# Editing a nanobody against acylphosphatase

Target, acylphosphatase: MARTVRVHLIIHGLVQGVWYRKHAAEEARRSGLAGYVRNLPDGSVEAEAEGEPDAVDRFVQWCGKGPPLARVQQVQVSPRPVIGQAGFAVVR

Starting nanobody (VHH): QLQLVESGGGLVQAGGSLRLSCTASGSTDYSGWFRQGPGKEREFVAYINGLVGSTYYADSVKGRFTISRDNAKNTLYLQMNSLKSEDTAVYYCAAAREGDDGEPVWGKGTRVTVSS

Computed backbone of the complex, before any changes:
């Protein structure tokens, strides 16, 4: 039985207005992850990703790099209970 | 469609100051300055998140350059002090709106030449 994990991420830095959410959703979908990504009012980006452990780890590592115009300074990662979400959404 | 027009570039002596302007055809949420020096790739200079008010600067310009906005005029500024020859570049304004998924629009650029 395949193991599923879920993580919560807060991404800090120059991460809004640089296509971060679009590229994050593309990366998550390519890896078969469910979850969401959104901009927070403090200038950070929030995401949750759910799926196979190796795919979640690759997504977390991508979040630390971000798209070319981004300047990621910190990624905070916390575990979350799996909820069985389908698909990956950009939340407004 | 959002359009950006830079101005204020020119020839200035080392140690001098110059103020660049970028006027947008409408409101913007995110904006910044990038530059491309001779034979170099375009590099980040300064950024302002207009929704939060936070600013970020490249290490090479910290303490010398100041980014600011005048929302009433839809204008972004870059105050450049203590200019050095390595600041010679074409300076580009970039801006984006939250509702456009954060896709930046670029200006045509304004040339700054710093002479010794």
């Amino acid at each position: 039985m395949a193991r599923t994990v879920r993580v919560h991420l807060i991404i800090h830095g120059l991460v809004q207005g640089v296509w971060y959410r679009k590229h994050a959703a593309e990366e998550a979908r390519r890896s078969g992850l469910a979850g969401y990504v959104r901009n927070l009012p403090d200038g950070s980006v929030e995401a949750e990703a759910e799926g196979e452990p190796d795919a979640v780890d690759r997504f977390v590592q991508w979040c630390g790099k971000g798209p070319p115009l981004a300047r990621v300074q910190q990624v905070q990662v916390s575990p979350r209970p799996v909820i069985g979400q389908a698909g990956f959404a950009v939340v407004r | 469609q959002l359009q950006l027009v830079e101005s204020g570039g020119g020839l200035v002596q080392a140690g001098g100051s110059l103020r660049l302007s970028c006027t947008a055809s409408g409101s913007t949420d995110y904006s910044g300055w990038f530059r491309q020096g001779p034979g170099k790739e375009r590099e980040f200079v300064a950024y302002i998140n207009g929704l939060v008010g936070s600013t970020y600067y490249a290490d090479s310009v910290k303490g010398r350059f100041t980014i600011s906005r005048d929302n009433a005029k839809n204008t972004l500024y870059l105050q450049m002090n203590s200019l050095k020859s390595e600041d010679t570049a074409v300076y580009y304004c970039a801006a984006a709106r939250e509702g456009d998924d954060g896709e930046p629009v670029w200006g045509k650029g304004t040339r700054v030449t710093v002479s010794s």

The site on the target centres on a loop, Q16 through W19. Around it lie strand residues G13, L14, N39, G43, R71 and Q73, helix residue R21, and loop residues P41, D42, L69 and R92. Numbering is sequential along each chain and follows no antibody scheme.

All structures and outcomes here are computed rather than measured, so real binding may differ. Each round edits the parent sequence, meaning the best nanobody so far, and is judged against it.

## Round 1: Y30→H

Problem: The starting nanobody has no reliable placement on the target, so Y30 has no known partners. Is Y30→H beneficial, detrimental or neutral?

Solution: Detrimental, by prediction. The histidine variant cannot be placed either, so contacts offer no explanation.

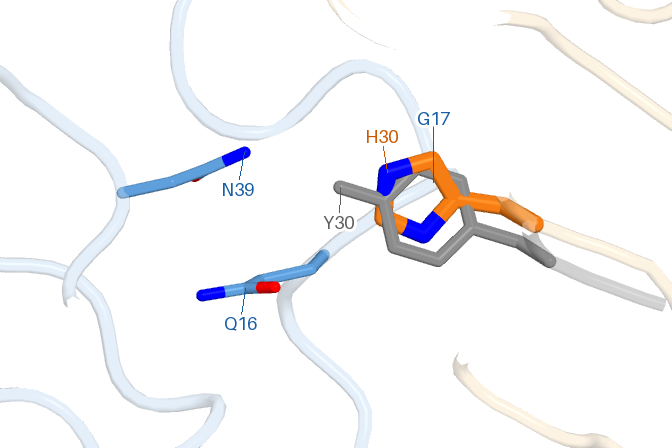
Y30→H near target Q16, G17 and N39, with the old side chain gray, the new one orange and target residues blue. Only one of the repeated predictions is pictured each time, with dashes for its possible hydrogen bonds; the text counts only contacts that most of the models share.

## Round 2: N49→D

Problem: The contacts of binder N49 are equally uncertain. What happens to binding in the N49→D variant?

Solution: It likely goes down. Aspartate adds a negative charge with little change in shape, but without a dependable pose the cause stays open.

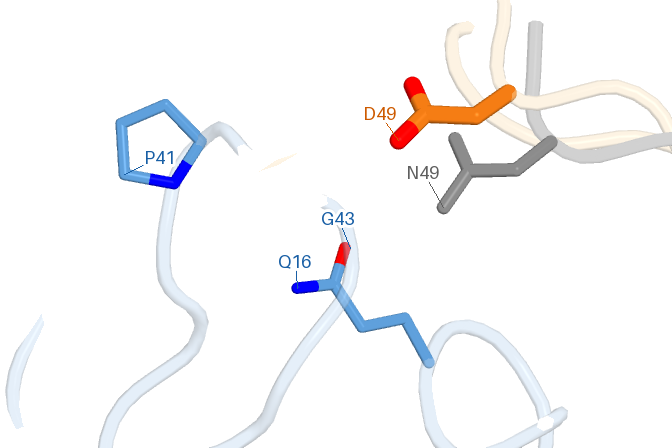
N49→D near target Q16, P41 and G43.

## Round 3: Y30→L

Problem: Binder Y30 still has no assignable contacts. Does Y30→L, which trades its ring for a branched hydrocarbon, disrupt association?

Solution: Yes, association is predicted to weaken. The complex remains too uncertain to say why, and the starting design stays the parent sequence.

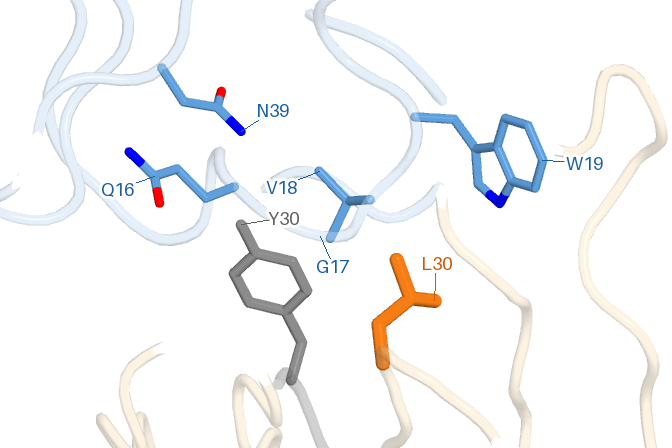
Y30→L beside target Q16 through W19 and N39.

## Round 4: Y47→F

Problem: Y47→F removes a hydroxyl from a binder residue whose partners are undetermined. What is the binding outcome?

Solution: A large predicted improvement, and the edit is carried forward. The nanobody now has a definite pose, with F47 against target L14 and V18. These nonpolar side chains probably suit a plain ring better than one bearing a hydroxyl, which is costly to bury.

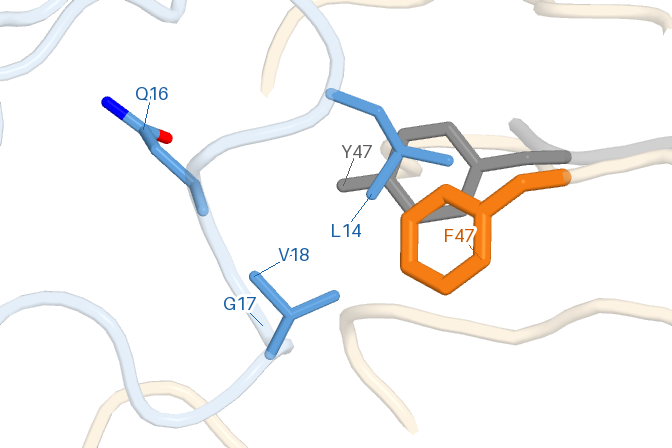
Y47→F beside target L14, Q16, G17 and V18.

## Round 5: E98→H

Problem: Binder E98 forms a salt bridge with target R21 and a hydrogen bond to target N39. If the parent sequence acquires E98→H, which way does binding move?

Solution: Sharply downward, most likely, and the pose becomes unreliable. Histidine is mostly uncharged and presumably cannot replace a carboxylate that serves both partners.

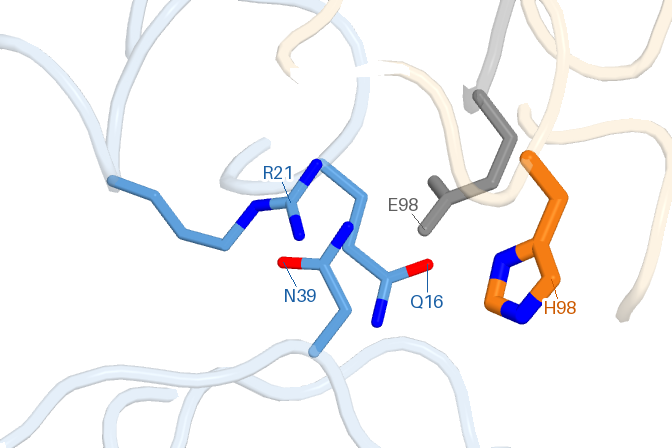
E98→H near target Q16, R21 and N39.

## Round 6: E103→Y

Problem: Binder E103 rests against target W19. Is E103→Y a gain, a loss or a wash?

Solution: A predicted loss. Y103 keeps the W19 contact and hydrogen-bonds to target K22. Further hydrogen bonds link binder Y30 to target Q16 and the binder's G99 backbone to target R92. However, binder P104 and W106 both leave target L69, and that lost packing may outweigh the new bonds.

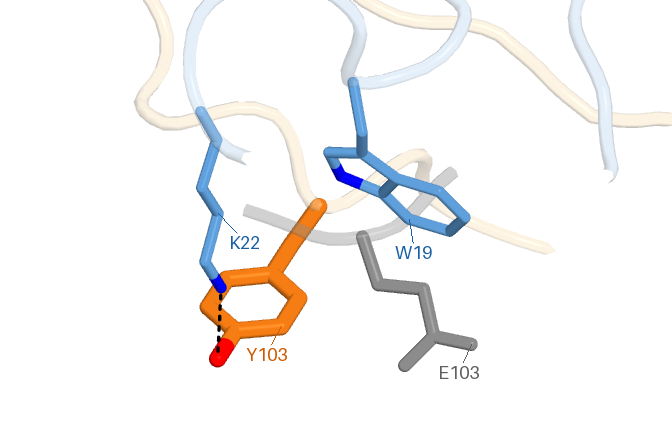
E103→Y beside target W19 and K22.

## Round 7: Y56→F

Problem: Binder Y56 lies over target G13 and L14. Which label fits Y56→F: beneficial, detrimental or neutral?

Solution: Beneficial in the model, so F56 joins the parent sequence. Its partners are unchanged, leaving the gain unexplained by contacts, though this nonpolar stretch of strand may prefer a ring without a hydroxyl.

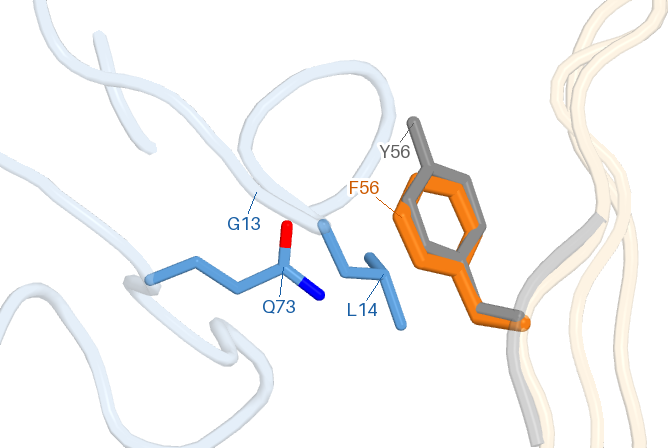
Y56→F beside target G13, L14 and Q73.

## Round 8: F56→M

Problem: Binder F56 now covers target G13 and L14. What happens to binding with F56→M?

Solution: It likely goes down. Methionine reaches the same two residues, but a flexible chain may fit less snugly than a flat ring over the backbone that glycine leaves exposed.

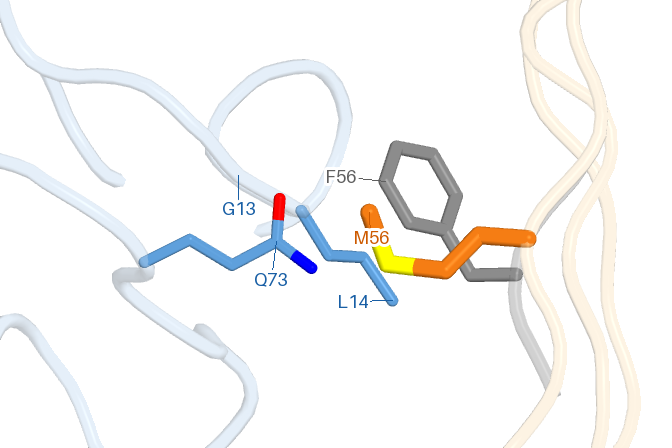
F56→M beside target G13, L14 and Q73.

## Round 9: F56→I

Problem: The parent sequence retains F56 on target G13 and L14. Does F56→I disrupt association?

Solution: Yes, the predicted disruption is severe, and no trustworthy pose remains. Isoleucine is nonpolar too, but it branches near the backbone and has no flat face, so shape seems to matter here.

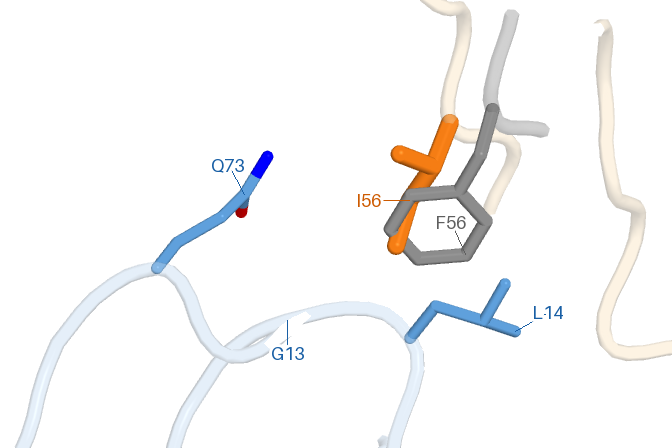
F56→I near target G13, L14 and Q73.

## Round 10: A96→T

Problem: Binder A96 sits against target G17 in the central loop. What does A96→T do to binding?

Solution: A reduction is expected. Although larger, threonine only grazes G17. The backbone of binder G102 still hydrogen-bonds to target W19, but no longer to its backbone. The extra bulk may nudge the two loops out of alignment.

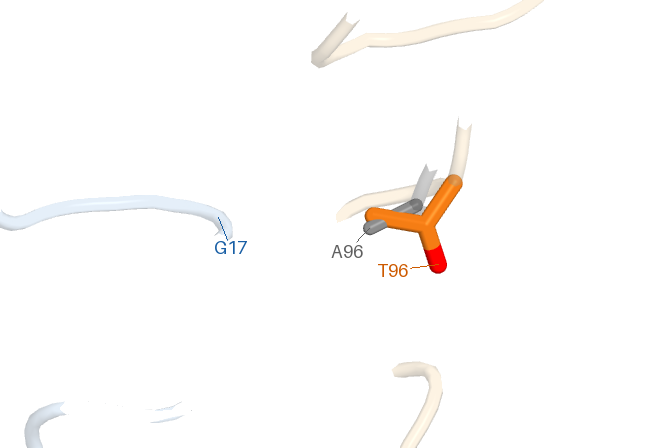
A96→T beside target G17.

## Round 11: F47→M

Problem: Binder F47 touches target L14 and V18. Supposing the parent sequence takes on F47→M, where does binding go?

Solution: Far downward, most likely. M47 keeps both partners and adds target G17, while binder A96 loses its own contact with G17. A flexible chain probably supports this loop less well than a rigid ring does.

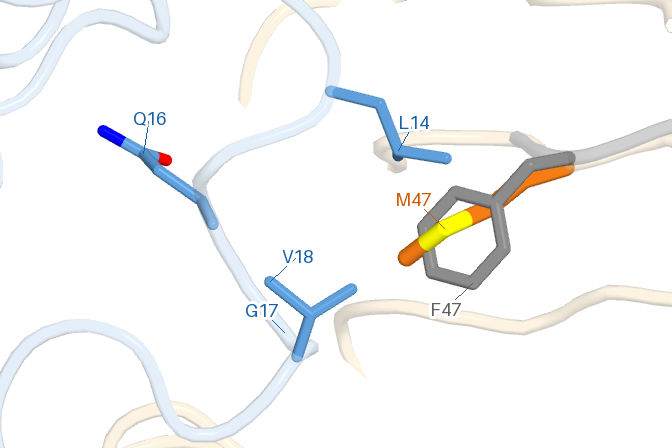
F47→M beside target L14, Q16, G17 and V18.

## Round 12: V52→H

Problem: Binder V52 leans on target D42. A quick check on V52→H: gain, loss or wash?

Solution: A loss, as computed. H52 touches target D42 and G43 and hydrogen-bonds to the D42 backbone. These added contacts do not account for the decline.

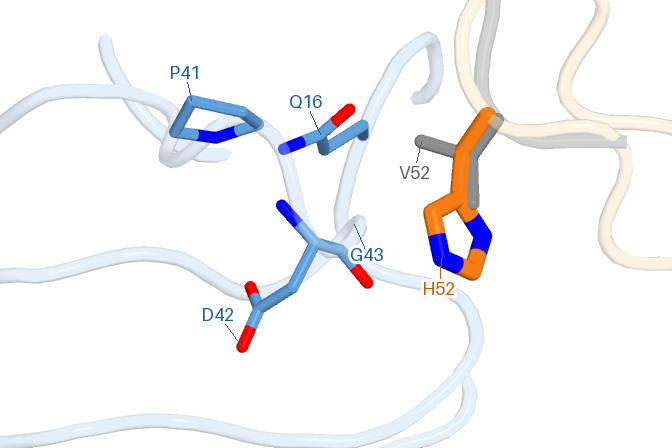
V52→H near target Q16, P41, D42 and G43.

## Round 13: E103→K

Problem: Binder E103 lies against target W19, and E103→K reverses its charge. Is that beneficial, detrimental or neutral?

Solution: It is predicted to be beneficial, and K103 enters the parent sequence. Lysine stays on W19, and the backbone of binder D101 gains a hydrogen bond to target R21. Lysine's slender chain may lie along the tryptophan ring while letting the binder loop settle more favorably.

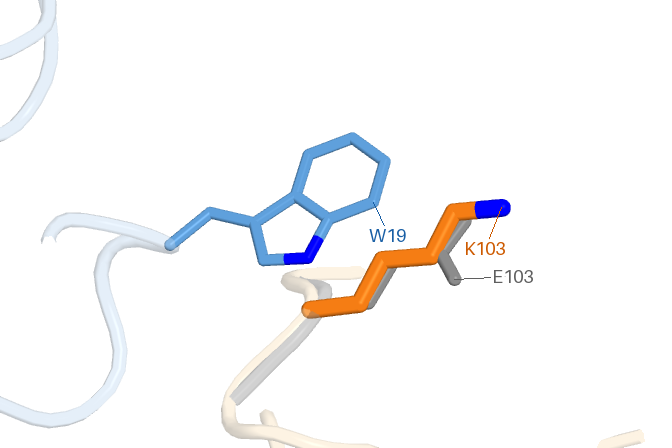
E103→K beside target W19.

## Round 14: K103→W

Problem: Binder K103 contacts target W19. How does binding respond to K103→W?

Solution: It likely falls steeply. W103 touches target W19 and L69, but binder F47 leaves target V18, binder A96 leaves target G17, and binder D101 loses its backbone bond to target R21. As with tyrosine, a bulky ring here appears to disturb packing elsewhere.

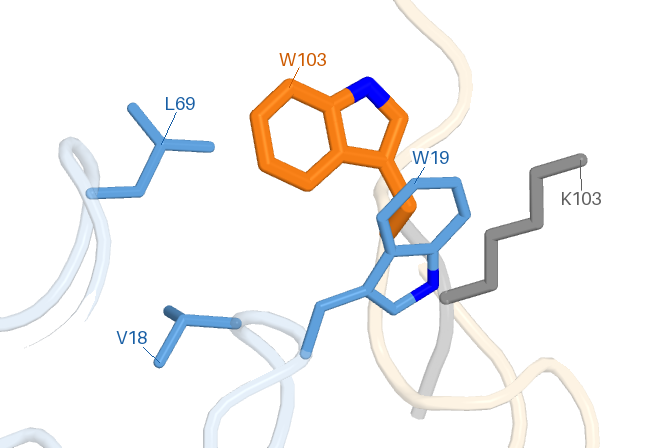
K103→W beside target V18, W19 and L69.

## Round 15: D101→W

Problem: Binder D101 makes a salt bridge with target R92 and, through its backbone, a hydrogen bond to target R21. Does D101→W disrupt association?

Solution: Yes, heavily, according to the prediction. W101 lies against target K22, V90 and R92, but both polar links vanish. Binder F47, A96 and P104 also lose target V18, G17 and L69, respectively. The large ring seems both to cost a charge pair and to shift the wider interface.

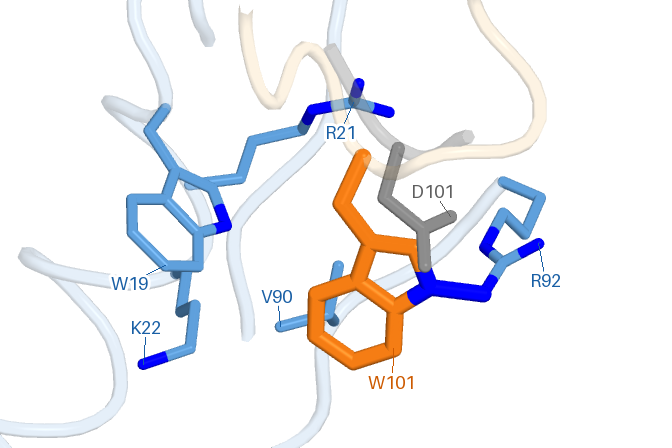
D101→W near target W19, R21, K22, V90 and R92.

## Round 16: Y30→S

Problem: In the current parent sequence, Y30 rests on target Q16 and G17. What is the binding outcome of Y30→S?

Solution: A large predicted reduction, with the nanobody's placement now in doubt. Serine is probably too short to cover the loop. Histidine and leucine also fall behind in the starting design, suggesting that tyrosine's reach and shape matter.

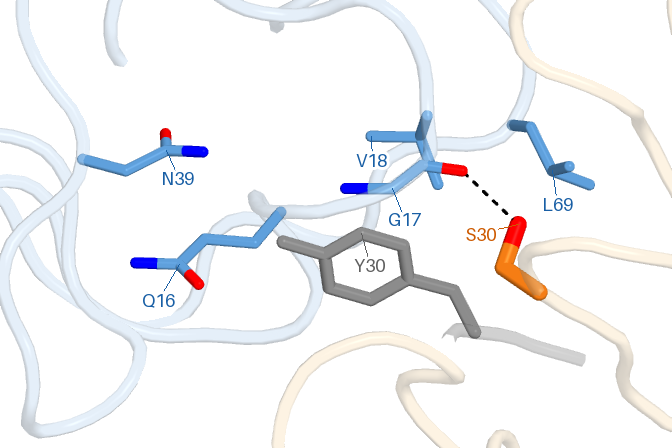
Y30→S near target Q16, G17, V18, N39 and L69.

## Round 17: F47→V

Problem: Binder F47 spans target L14 and V18. If the parent sequence acquires F47→V, in which direction does binding move?

Solution: Steeply downward, most likely. V47 reaches only L14, and binder A96 loses target G17, although binder F56 picks up target Q73. Valine appears too small to fill the space.

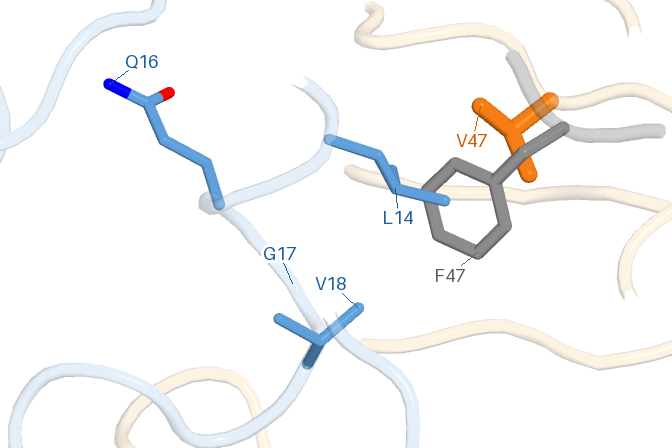
F47→V beside target L14, Q16, G17 and V18.

## Round 18: F47→Y

Problem: F47→Y returns the starting residue to the binder position that touches target L14 and V18. Gain, loss or wash?

Solution: A predicted loss. With F56 and K103 present, the tyrosine version does hold a pose. Y47 keeps L14 and hydrogen-bonds to the backbone of target Q16, but gives up V18. The bond apparently does not repay the lost nonpolar contact.

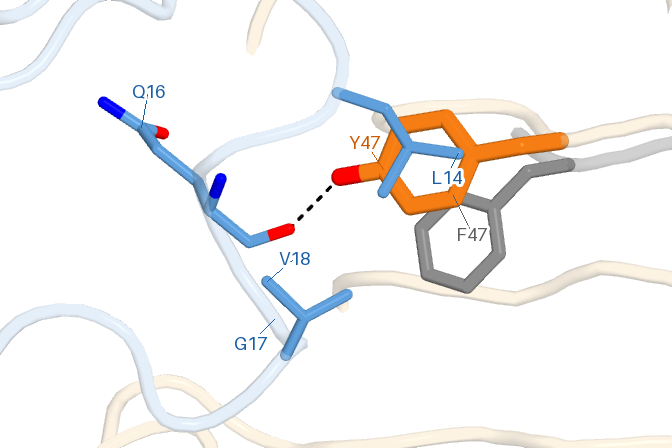
F47→Y beside target L14, Q16, G17 and V18.

## The design with Y47→F/Y56→F/E103→K

The best variant of the series carries Y47→F/Y56→F/E103→K. It is predicted to bind far better than the start, and its interface is modelled with confidence.

Final nanobody: QLQLVESGGGLVQAGGSLRLSCTASGSTDYSGWFRQGPGKEREFVAFINGLVGSTFYADSVKGRFTISRDNAKNTLYLQMNSLKSEDTAVYYCAAAREGDDGKPVWGKGTRVTVSS

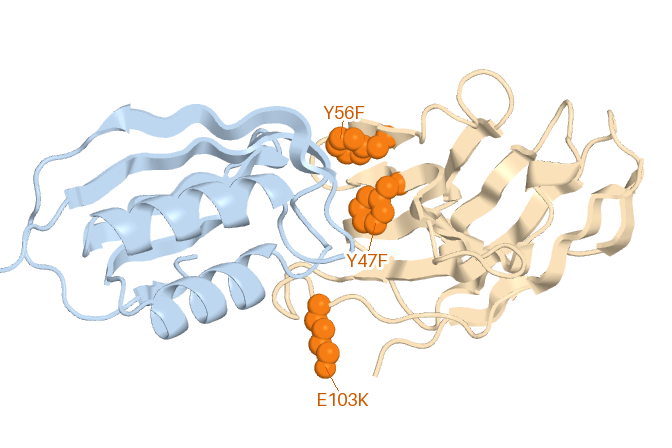
The whole final complex, with the target pale blue, the binder pale orange and the side chains of Y47→F/Y56→F/E103→K as orange spheres.

## What this target wants from a binder

The predictions favor phenylalanine at binder positions 47 and 56, covering target G13, L14 and V18. Tyrosine, methionine and the branched residue tried at each position all do worse. Along the target's central loop, they favor tyrosine at binder position 30, a small alanine at 96, and lysine at 103 against target W19. Acidic side chains are preferred at binder positions 98 and 101, where they pair with target R21 and R92.

Unedited binder positions complete the modelled interface, though their preferences are untested. F34, P104 and W106 gather on target L69, F44 meets target L14 and R71, N49 hydrogen-bonds to target Q16, and G102 pairs backbone to backbone with target W19.

The predictions argue against bulky rings at binder positions 101 and 103, histidine in place of V52 or E98 and, on evidence that lacks a reliable pose, aspartate at 49. They also disfavor edits that add contacts at the expense of existing packing on target G17, V18 or L69.